The target is ribonuclease VapC from an unclassified Lentisphaerota.

Target sequence: MGHVRPERTPGNTTRMMMLDTNFLIAVEQPGSDADLRLRSWLDDDRRIGVCSIVWTEYLCGPLSPVKISAADAMIRWKEPFVVSDAAIAARLFNASGRHRGTLTDCMIAAVAIRCSATLATLNVDDFRAFTAHGLKLA

Starting antibody Fv, with heavy (HC) and light (LC) chains each numbered sequentially: VH: EVQLVESGGGLVQPGGSLRLSCAASGFHIEYHVFNWVRQAPGKGLEWVSYIINFIDYIYYADSVKGRFTISRDNAKNSLYLQMNSLRAEDTAVYYCARREKITNYSAVFAHWGQGTLVTVSS VL: DIQLTQSPSSLSASVGDRVTITCQASQDIDYDLNWYQQKPGKAPKLLIYDADYLHTGVPSRFSGSGSGTDFTFTISSLQPEDIATYYCQQEYSPRSWTFGGGTKVEIK

The predicted pose of the binder on its target:
């Protein structure tokens, strides 16, 4: 039985655009603000990715296998949520008032902070407080 | 099971036009990312264009911008490369290739067609 | 745009020889470098991805190494069927793929 080598992680993610779930859904609408912004980032040779939390939320939607495969092919980078992200996410949650239902956003922000990536979201106000903790917003 | 077949190559005069086809089988083109890559006789590989079919994002090499256009027909499961204002330096074998995700961070062009020859000559 | 410089442009070696080809990127491309083999009249075939991972079905005599700007492709024991041109190719840029100039390998 052979071993599968661990996949190689990116060494420099500072130019990565990480998409929030609502943004990823919105790019599917031709001509939307999200679509036009994504195209400008691709023109600027930016990496496009999601964290595993966002990918999970996307897959939970009522999607056809066609749409899942197409989105998967477009999004080259999928960044896992790891143990070191838990400390960052908890800090964000505690610092922002421990509001019920915000933990997922804290986890998404934590991955973006670890990667020094820029988060793209339609709900900028939900994430604005995290910029004091190192989050970059598009 | 995955196959790509290019066609439509031939002899054309400078300034002329030609349309290449890339017919896919074993998968649906609308789910995937493709390159067109060309190779002049006795020369190396040169990428021509890149398409993300999901959002119809297309990027062209500077050498072909404004002269080449990608389109697709999902019903025929085919991509097309419309080549206008052809020049002698466009003479090449043209390949289409599909990107395959291999890891969470990496994708490769592992599926290529056999190529179709375009000759631009007086 | 990212430039890839391969060396040498051609080489001749005997069956059983160790062959080494280099590829230098104009900027740090992490591990995002692939190697292709192209035999005359055929489409390119992927051999190595992410600098040093063998693609499925590729013989173990082929290997890659390196990161950043300097990459090496090695055939540990050249075989007659390895007559081909070898290309490095970068995937660091999400909008374009560039190839090295190629290295023609011949048997002497």
């Amino acid at each position: 039985m052979g071993h599968v080598r661990p996949e190689r992680t990116p060494g420099n993610t500072t130019r990565m655009m990480m998409l929030d779930t609502n943004f990823l859904i919105a790019v599917e609408q031709p001509g939307s603000d999200a679509d036009l912004r994504l195209r400008s980032w691709l023109d600027d040779d930016r990496r496009i990715g999601v964290c595993s939390i966002v990918w999970t939320e996307y897959l939970c939607g009522p999607l056809s296998p066609v749409k899942i495969s197409a989105a998967d092919a477009m999004i080259r980078w999928k960044e896992p949520f790891v143990v070191s992200d838990a400390a960052i996410a908890a800090r964000l949650f505690n610092a922002s008032g421990r509001h019920r239902g915000t933990l997922t956003d804290c986890m998404i922000a934590a991955v973006a902070i670890r990667c020094s990536a820029t988060l793209a979201t339609l709900n900028v106000d939900d994430f604005r407080a995290f910029t004091a903790h190192g989050l970059k917003l598009a | 099971e995955v196959q790509l077949v290019e066609s439509g190559g031939g002899l054309v005069q400078p300034g002329g036009s030609l349309r290449l086809s890339c017919a896919a089988s074993g998968f649906h083109i609308e789910y995937h990312v493709f390159n067109w890559v060309r190779q002049a006789p006795g020369k190396g590989l040169e990428w021509v264009s890149y398409i993300i079919n999901f959002i119809d994002y297309i990027y062209y090499a500077d050498s072909v911008k404004g002269r080449f256009t990608i389109s697709r027909d999902n019903a025929k499961n085919s991509l097309y490369l419309q080549m206008n204002s052809l020049r002698a330096e466009d003479t090449a074998v043209y390949y289409c290739a599909r990107r395959e995700k291999i890891t969470n961070y990496s994708a490769v062009f592992a599926h290529w067609g056999q190529g179709t020859l375009v000759t631009v000559s007086s | 745009d990212i430039q890839l410089t391969q060396s040498p442009s051609s080489l001749s070696a005997s069956v059983g020889d160790r062959v080494t080809i280099t590829c230098q990127a104009s900027q740090d491309i992490d591990y995002d470098l692939n190697w292709y083999q192209q035999k005359p009249g055929k489409a390119p075939k992927l051999l190595i991805y992410d600098a040093d991972y063998l693609h499925t079905g590729v013989p173990s005599r082929f290997s890659g190494s390196g990161s950043g700007t300097d990459f090496t492709f090695t055939i540990s024991s050249l075989q007659p069927e390895d007559i081909a041109t070898y290309y490095c190719q970068q995937e660091y840029s999400p909008r374009s793929w560039t190839f090295g100039g190629g290295t023609k390998v011949e048997i002497k």

Every structure and binding outcome here is computed, and none has been checked by experiment.

Q: Is Y to E at LC position 31 a predicted upgrade over the starting baseline?

A: No, it's a predicted sideways move. LC Y31 rests against target R8, and E keeps that contact while adding a salt bridge. Elsewhere, the bridge between LC R95 and target D45 disappears, perhaps offsetting the gain. The baseline stays.

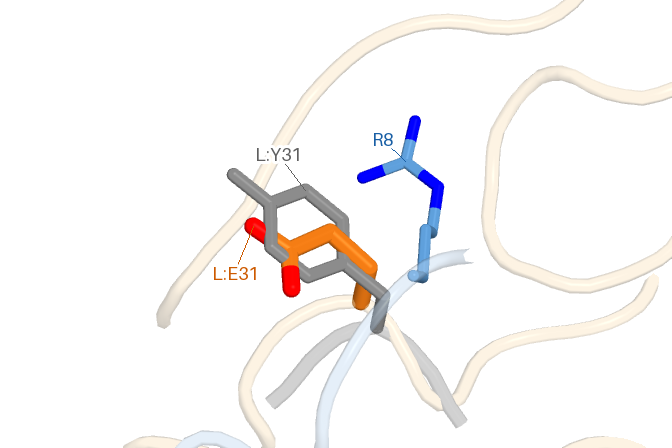
Y to E at LC position 31, with the old side chain gray, the new one orange and target R8 blue. In every panel, a dashed line is a polar contact in that particular model; some don't hold up in repeat predictions, and the text doesn't count them.

Q: True or false: T to S at HC position 103, with Y to N at LC position 53, would boost predicted affinity.

A: False; predicted affinity stays about level. HC S103 keeps threonine's contact with target E7 and adds a hydrogen bond. LC Y53 lies against target R5 and R8 and hydrogen-bonds to the P6 backbone, whereas N only grazes R5. The effects may cancel or both be small, and the variant is set aside.

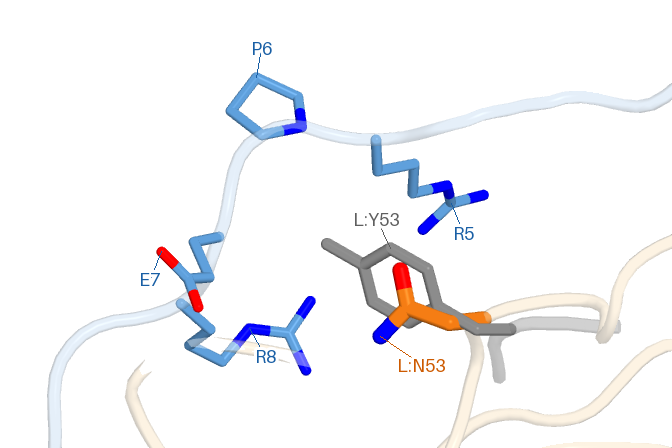
Y to N at LC position 53, near target R5 through R8.

Q: Do Y to K at HC position 59 and Y to L at HC position 105 leave modelled affinity intact?

A: No, modelled affinity drops. HC Y105 nestles against target E7 through P10, W77 and E79, with hydrogen bonds to R76, W77 and E79. Leucine retains only P10. HC position 59 makes only glancing contact before and after, so losing the Y105 ring is the likelier cause, though it is not tested alone. Both tyrosines stay.

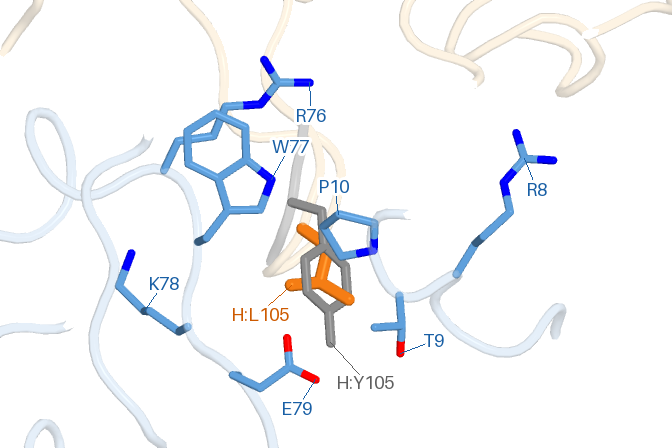
Y to L at HC position 105, with target R8 through P10 and R76 through E79.

Q: I only have budget for variants predicted to improve binding. Does Y to L at HC position 57 qualify?

A: It doesn't; predicted binding falls sharply. Both side chains lean on target R39 and L42, but only tyrosine hydrogen-bonds to the side chain and backbone of D43. Hydrophobic contact alone seems insufficient, even though HC Y59 picks up a bond to D43. The change is dropped.

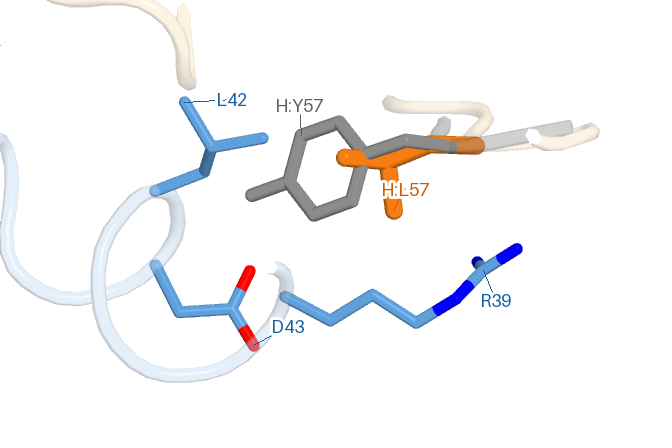
Y to L at HC position 57, beside target R39, L42 and D43.

Q: Is Y to L at HC position 57, with Y to S at LC position 53, a predicted upgrade over the baseline?

A: No, it's a predicted downgrade. HC L57 again lacks the bonds to target D43, and the small LC S53 gives up target R5, P6 and R8 without finding a lasting partner. The contacts don't clearly explain why the setback is milder than with leucine alone. The baseline holds.

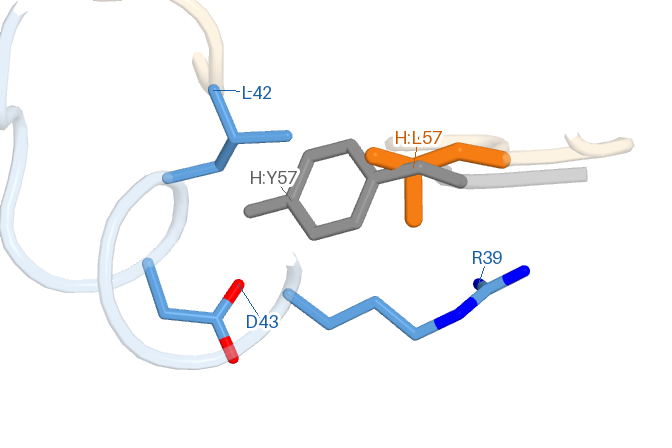
Y to L at HC position 57 in this paired variant, with target R39, L42 and D43.

Q: True or false: Y to W at LC position 53 would boost computed affinity.

A: False; computed affinity hardly moves. Tryptophan still covers target R5 but loses tyrosine's R8 contact and its bond to the P6 backbone. Those interactions may contribute little, or new packing elsewhere may compensate. The change is not kept.

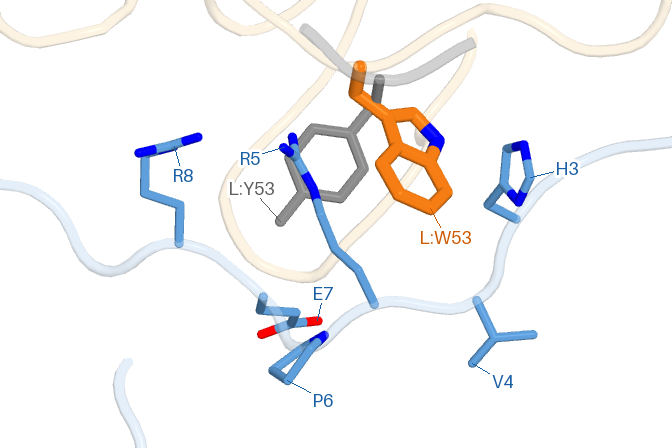
Y to W at LC position 53, alongside target H3 through R8.

Q: Do Y to L at HC position 57 and Y to D at LC position 31 leave predicted affinity intact?

A: No, predicted affinity drops steeply. LC D31 trades packing against target R8 for a salt bridge. HC L57 keeps only target L42, losing R39 and D43, and HC residues 103 to 105 shed contacts with target E7. The added charge pairing apparently cannot make up for HC Y57, and both changes are discarded.

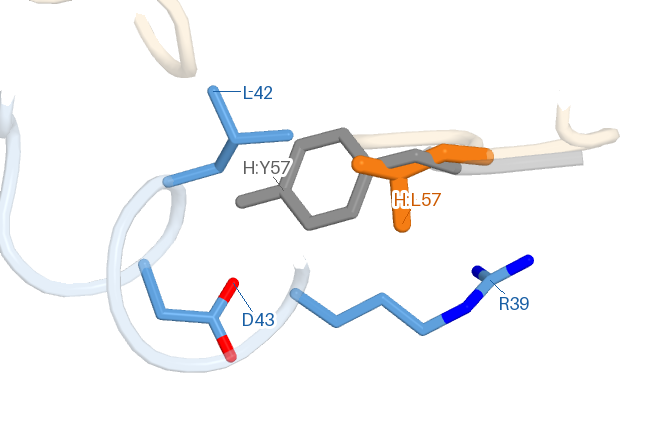
Y to L at HC position 57, shown against target R39, L42 and D43.

Q: My budget covers only predicted gains in binding. Does Y to N at LC position 53, with E to D at LC position 91, qualify?

A: It qualifies; predicted binding goes up. LC N53 lets go of target R5, P6 and R8 and merely brushes H3 and V4. LC D91 preserves glutamate's salt bridge and backbone hydrogen bond with target R76 and now also packs against it, as does HC A107. The shorter acid may let that arginine fit more snugly, but neither change is tested alone. This variant becomes the baseline.

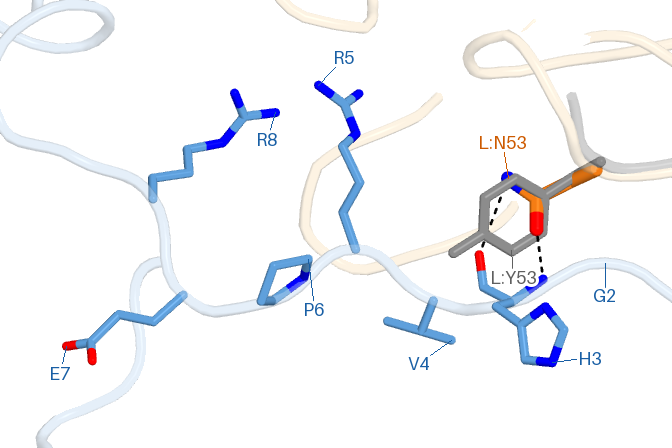
Y to N at LC position 53, with target G2 through R8.

Q: Is Y to S at HC position 57 a predicted upgrade over this baseline?

A: No, it's a large predicted downgrade. Serine only skims target R39, losing the L42 packing and the bonds to D43. It has a hydroxyl, but presumably lacks the reach and surface that tyrosine's ring provides. HC Y57 stays.

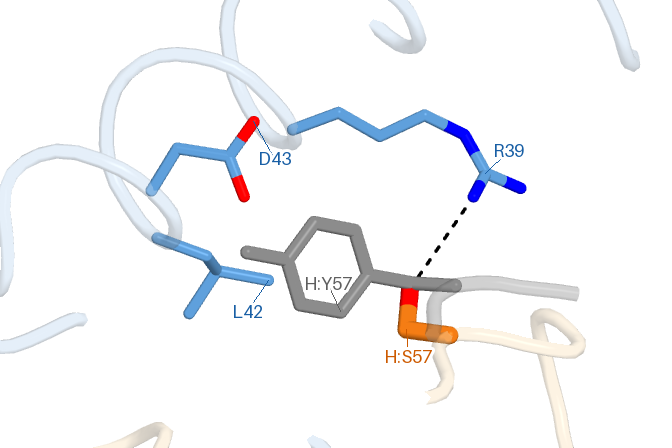
Y to S at HC position 57, near target R39, L42 and D43.

Q: True or false: Y to N at HC position 59 would boost modelled affinity.

A: False; modelled affinity goes down. In this baseline HC Y59 sits against target D43, while the shorter asparagine makes no consistent contact. HC I52, F54 and A107 also lose some packing, suggesting that the ring helps seat the wider interface. The baseline is unchanged.

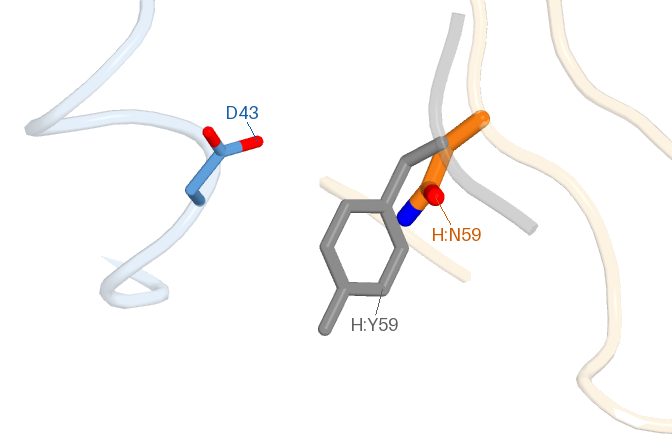
Y to N at HC position 59, with target D43.

Q: Does Y to E at HC position 31 leave predicted affinity where it is?

A: No, predicted affinity actually increases. HC Y31 touches target V66 and A70, while E touches V66 and S69. HC E30 also settles against target V66, and HC I55 against target L38. The new glutamate forms no salt bridge, so the gain may reflect a better fit along these helices. The change joins the baseline.

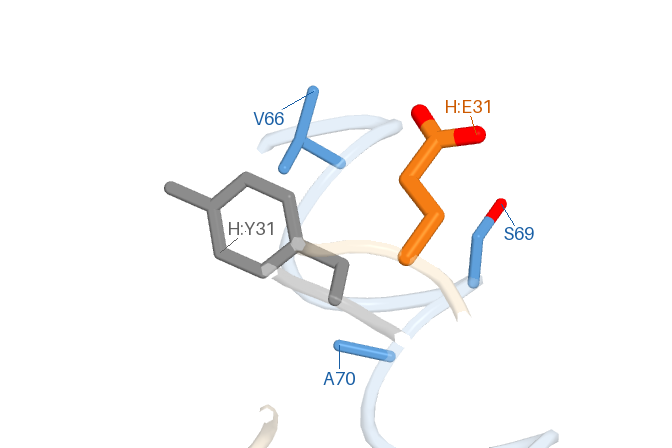
Y to E at HC position 31, beside target V66, S69 and A70.

Q: I can only fund variants expected to bind better. Does A to I at HC position 107 qualify?

A: It doesn't; expected binding is flat. Both residues pack against target R76, so the extra bulk seems tolerated but finds no new partner. Elsewhere, HC K101 gains a hydrogen bond to target D72 while LC S93 loses one to target D45. Alanine stays.

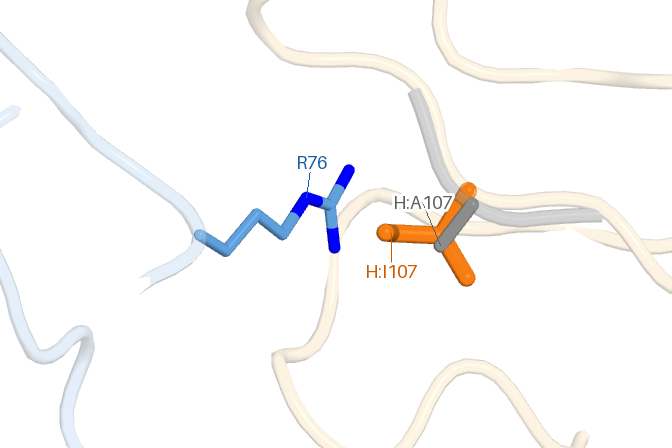
A to I at HC position 107, next to target R76.

Q: Is F to L at HC position 54 a computed upgrade over the baseline?

A: No, it's a computed sideways move. Leucine meets the same target residues as phenylalanine: E28, K67, A70, A71 and M74. This helical patch appears to accept hydrophobic bulk with or without an aromatic ring. The baseline keeps F.

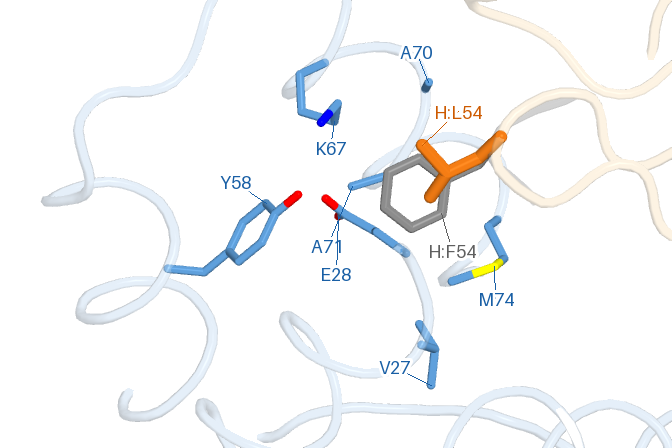
F to L at HC position 54, among target residues including E28, K67, A70, A71 and M74.

Q: True or false: N to W at HC position 104, with R to K at LC position 95, would boost predicted affinity.

A: False; predicted affinity declines. HC N104 packs against target E7 and bonds to it through the backbone, whereas W lies against target K78 and P80. LC K95 keeps arginine's charge and its contacts with target D43, but loses the D45 salt bridge and the hydrogen bonds to L42 and D45. Tryptophan's bulk, lysine's more limited hydrogen bonding, or both could be responsible. Neither change is kept.

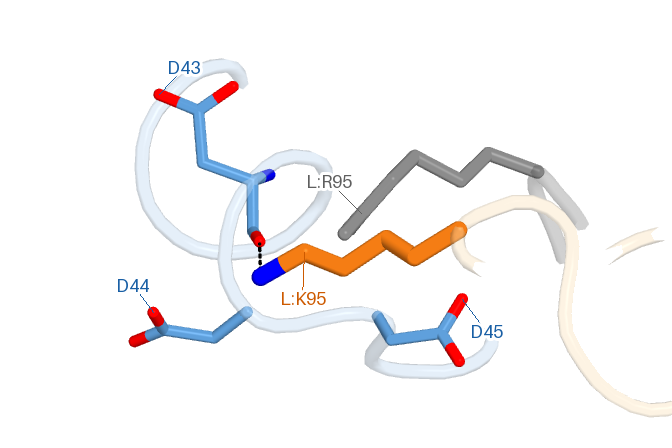
R to K at LC position 95, with the old binder overlaid on the new pose near target D43, D44 and D45.

The best design overall carries Y to E at HC position 31, Y to N at LC position 53 and E to D at LC position 91. It is predicted to bind better than the start, and its interface is modelled with confidence.

Final sequence: VH: EVQLVESGGGLVQPGGSLRLSCAASGFHIEEHVFNWVRQAPGKGLEWVSYIINFIDYIYYADSVKGRFTISRDNAKNSLYLQMNSLRAEDTAVYYCARREKITNYSAVFAHWGQGTLVTVSS VL: DIQLTQSPSSLSASVGDRVTITCQASQDIDYDLNWYQQKPGKAPKLLIYDADNLHTGVPSRFSGSGSGTDFTFTISSLQPEDIATYYCQQDYSPRSWTFGGGTKVEIK

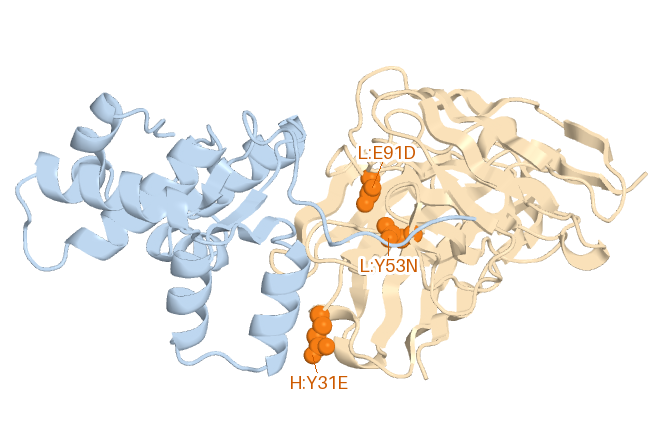
The whole final complex, with the target pale blue, the binder pale orange and the side chains that differ from the start as orange spheres.

Against this target, the predictions most clearly favor tyrosine at HC position 57, offering a ring for target R39 and L42 and hydrogen bonds for D43. They also favor keeping HC Y59 beside D43, and glutamate over tyrosine at HC position 31. At HC position 54, either F or L suits the patch around target M74.

With less certainty, since these changes come in pairs, they favor HC Y105 against target P10 and W77, HC N104 at target E7, LC R95 at target D45, and the short acid LC D91 at target R76 together with LC N53. Avoid leucine or serine at HC position 57 and asparagine at HC position 59, and expect little from extra bulk at HC position 107 or LC position 53, or from an added salt bridge at LC position 31.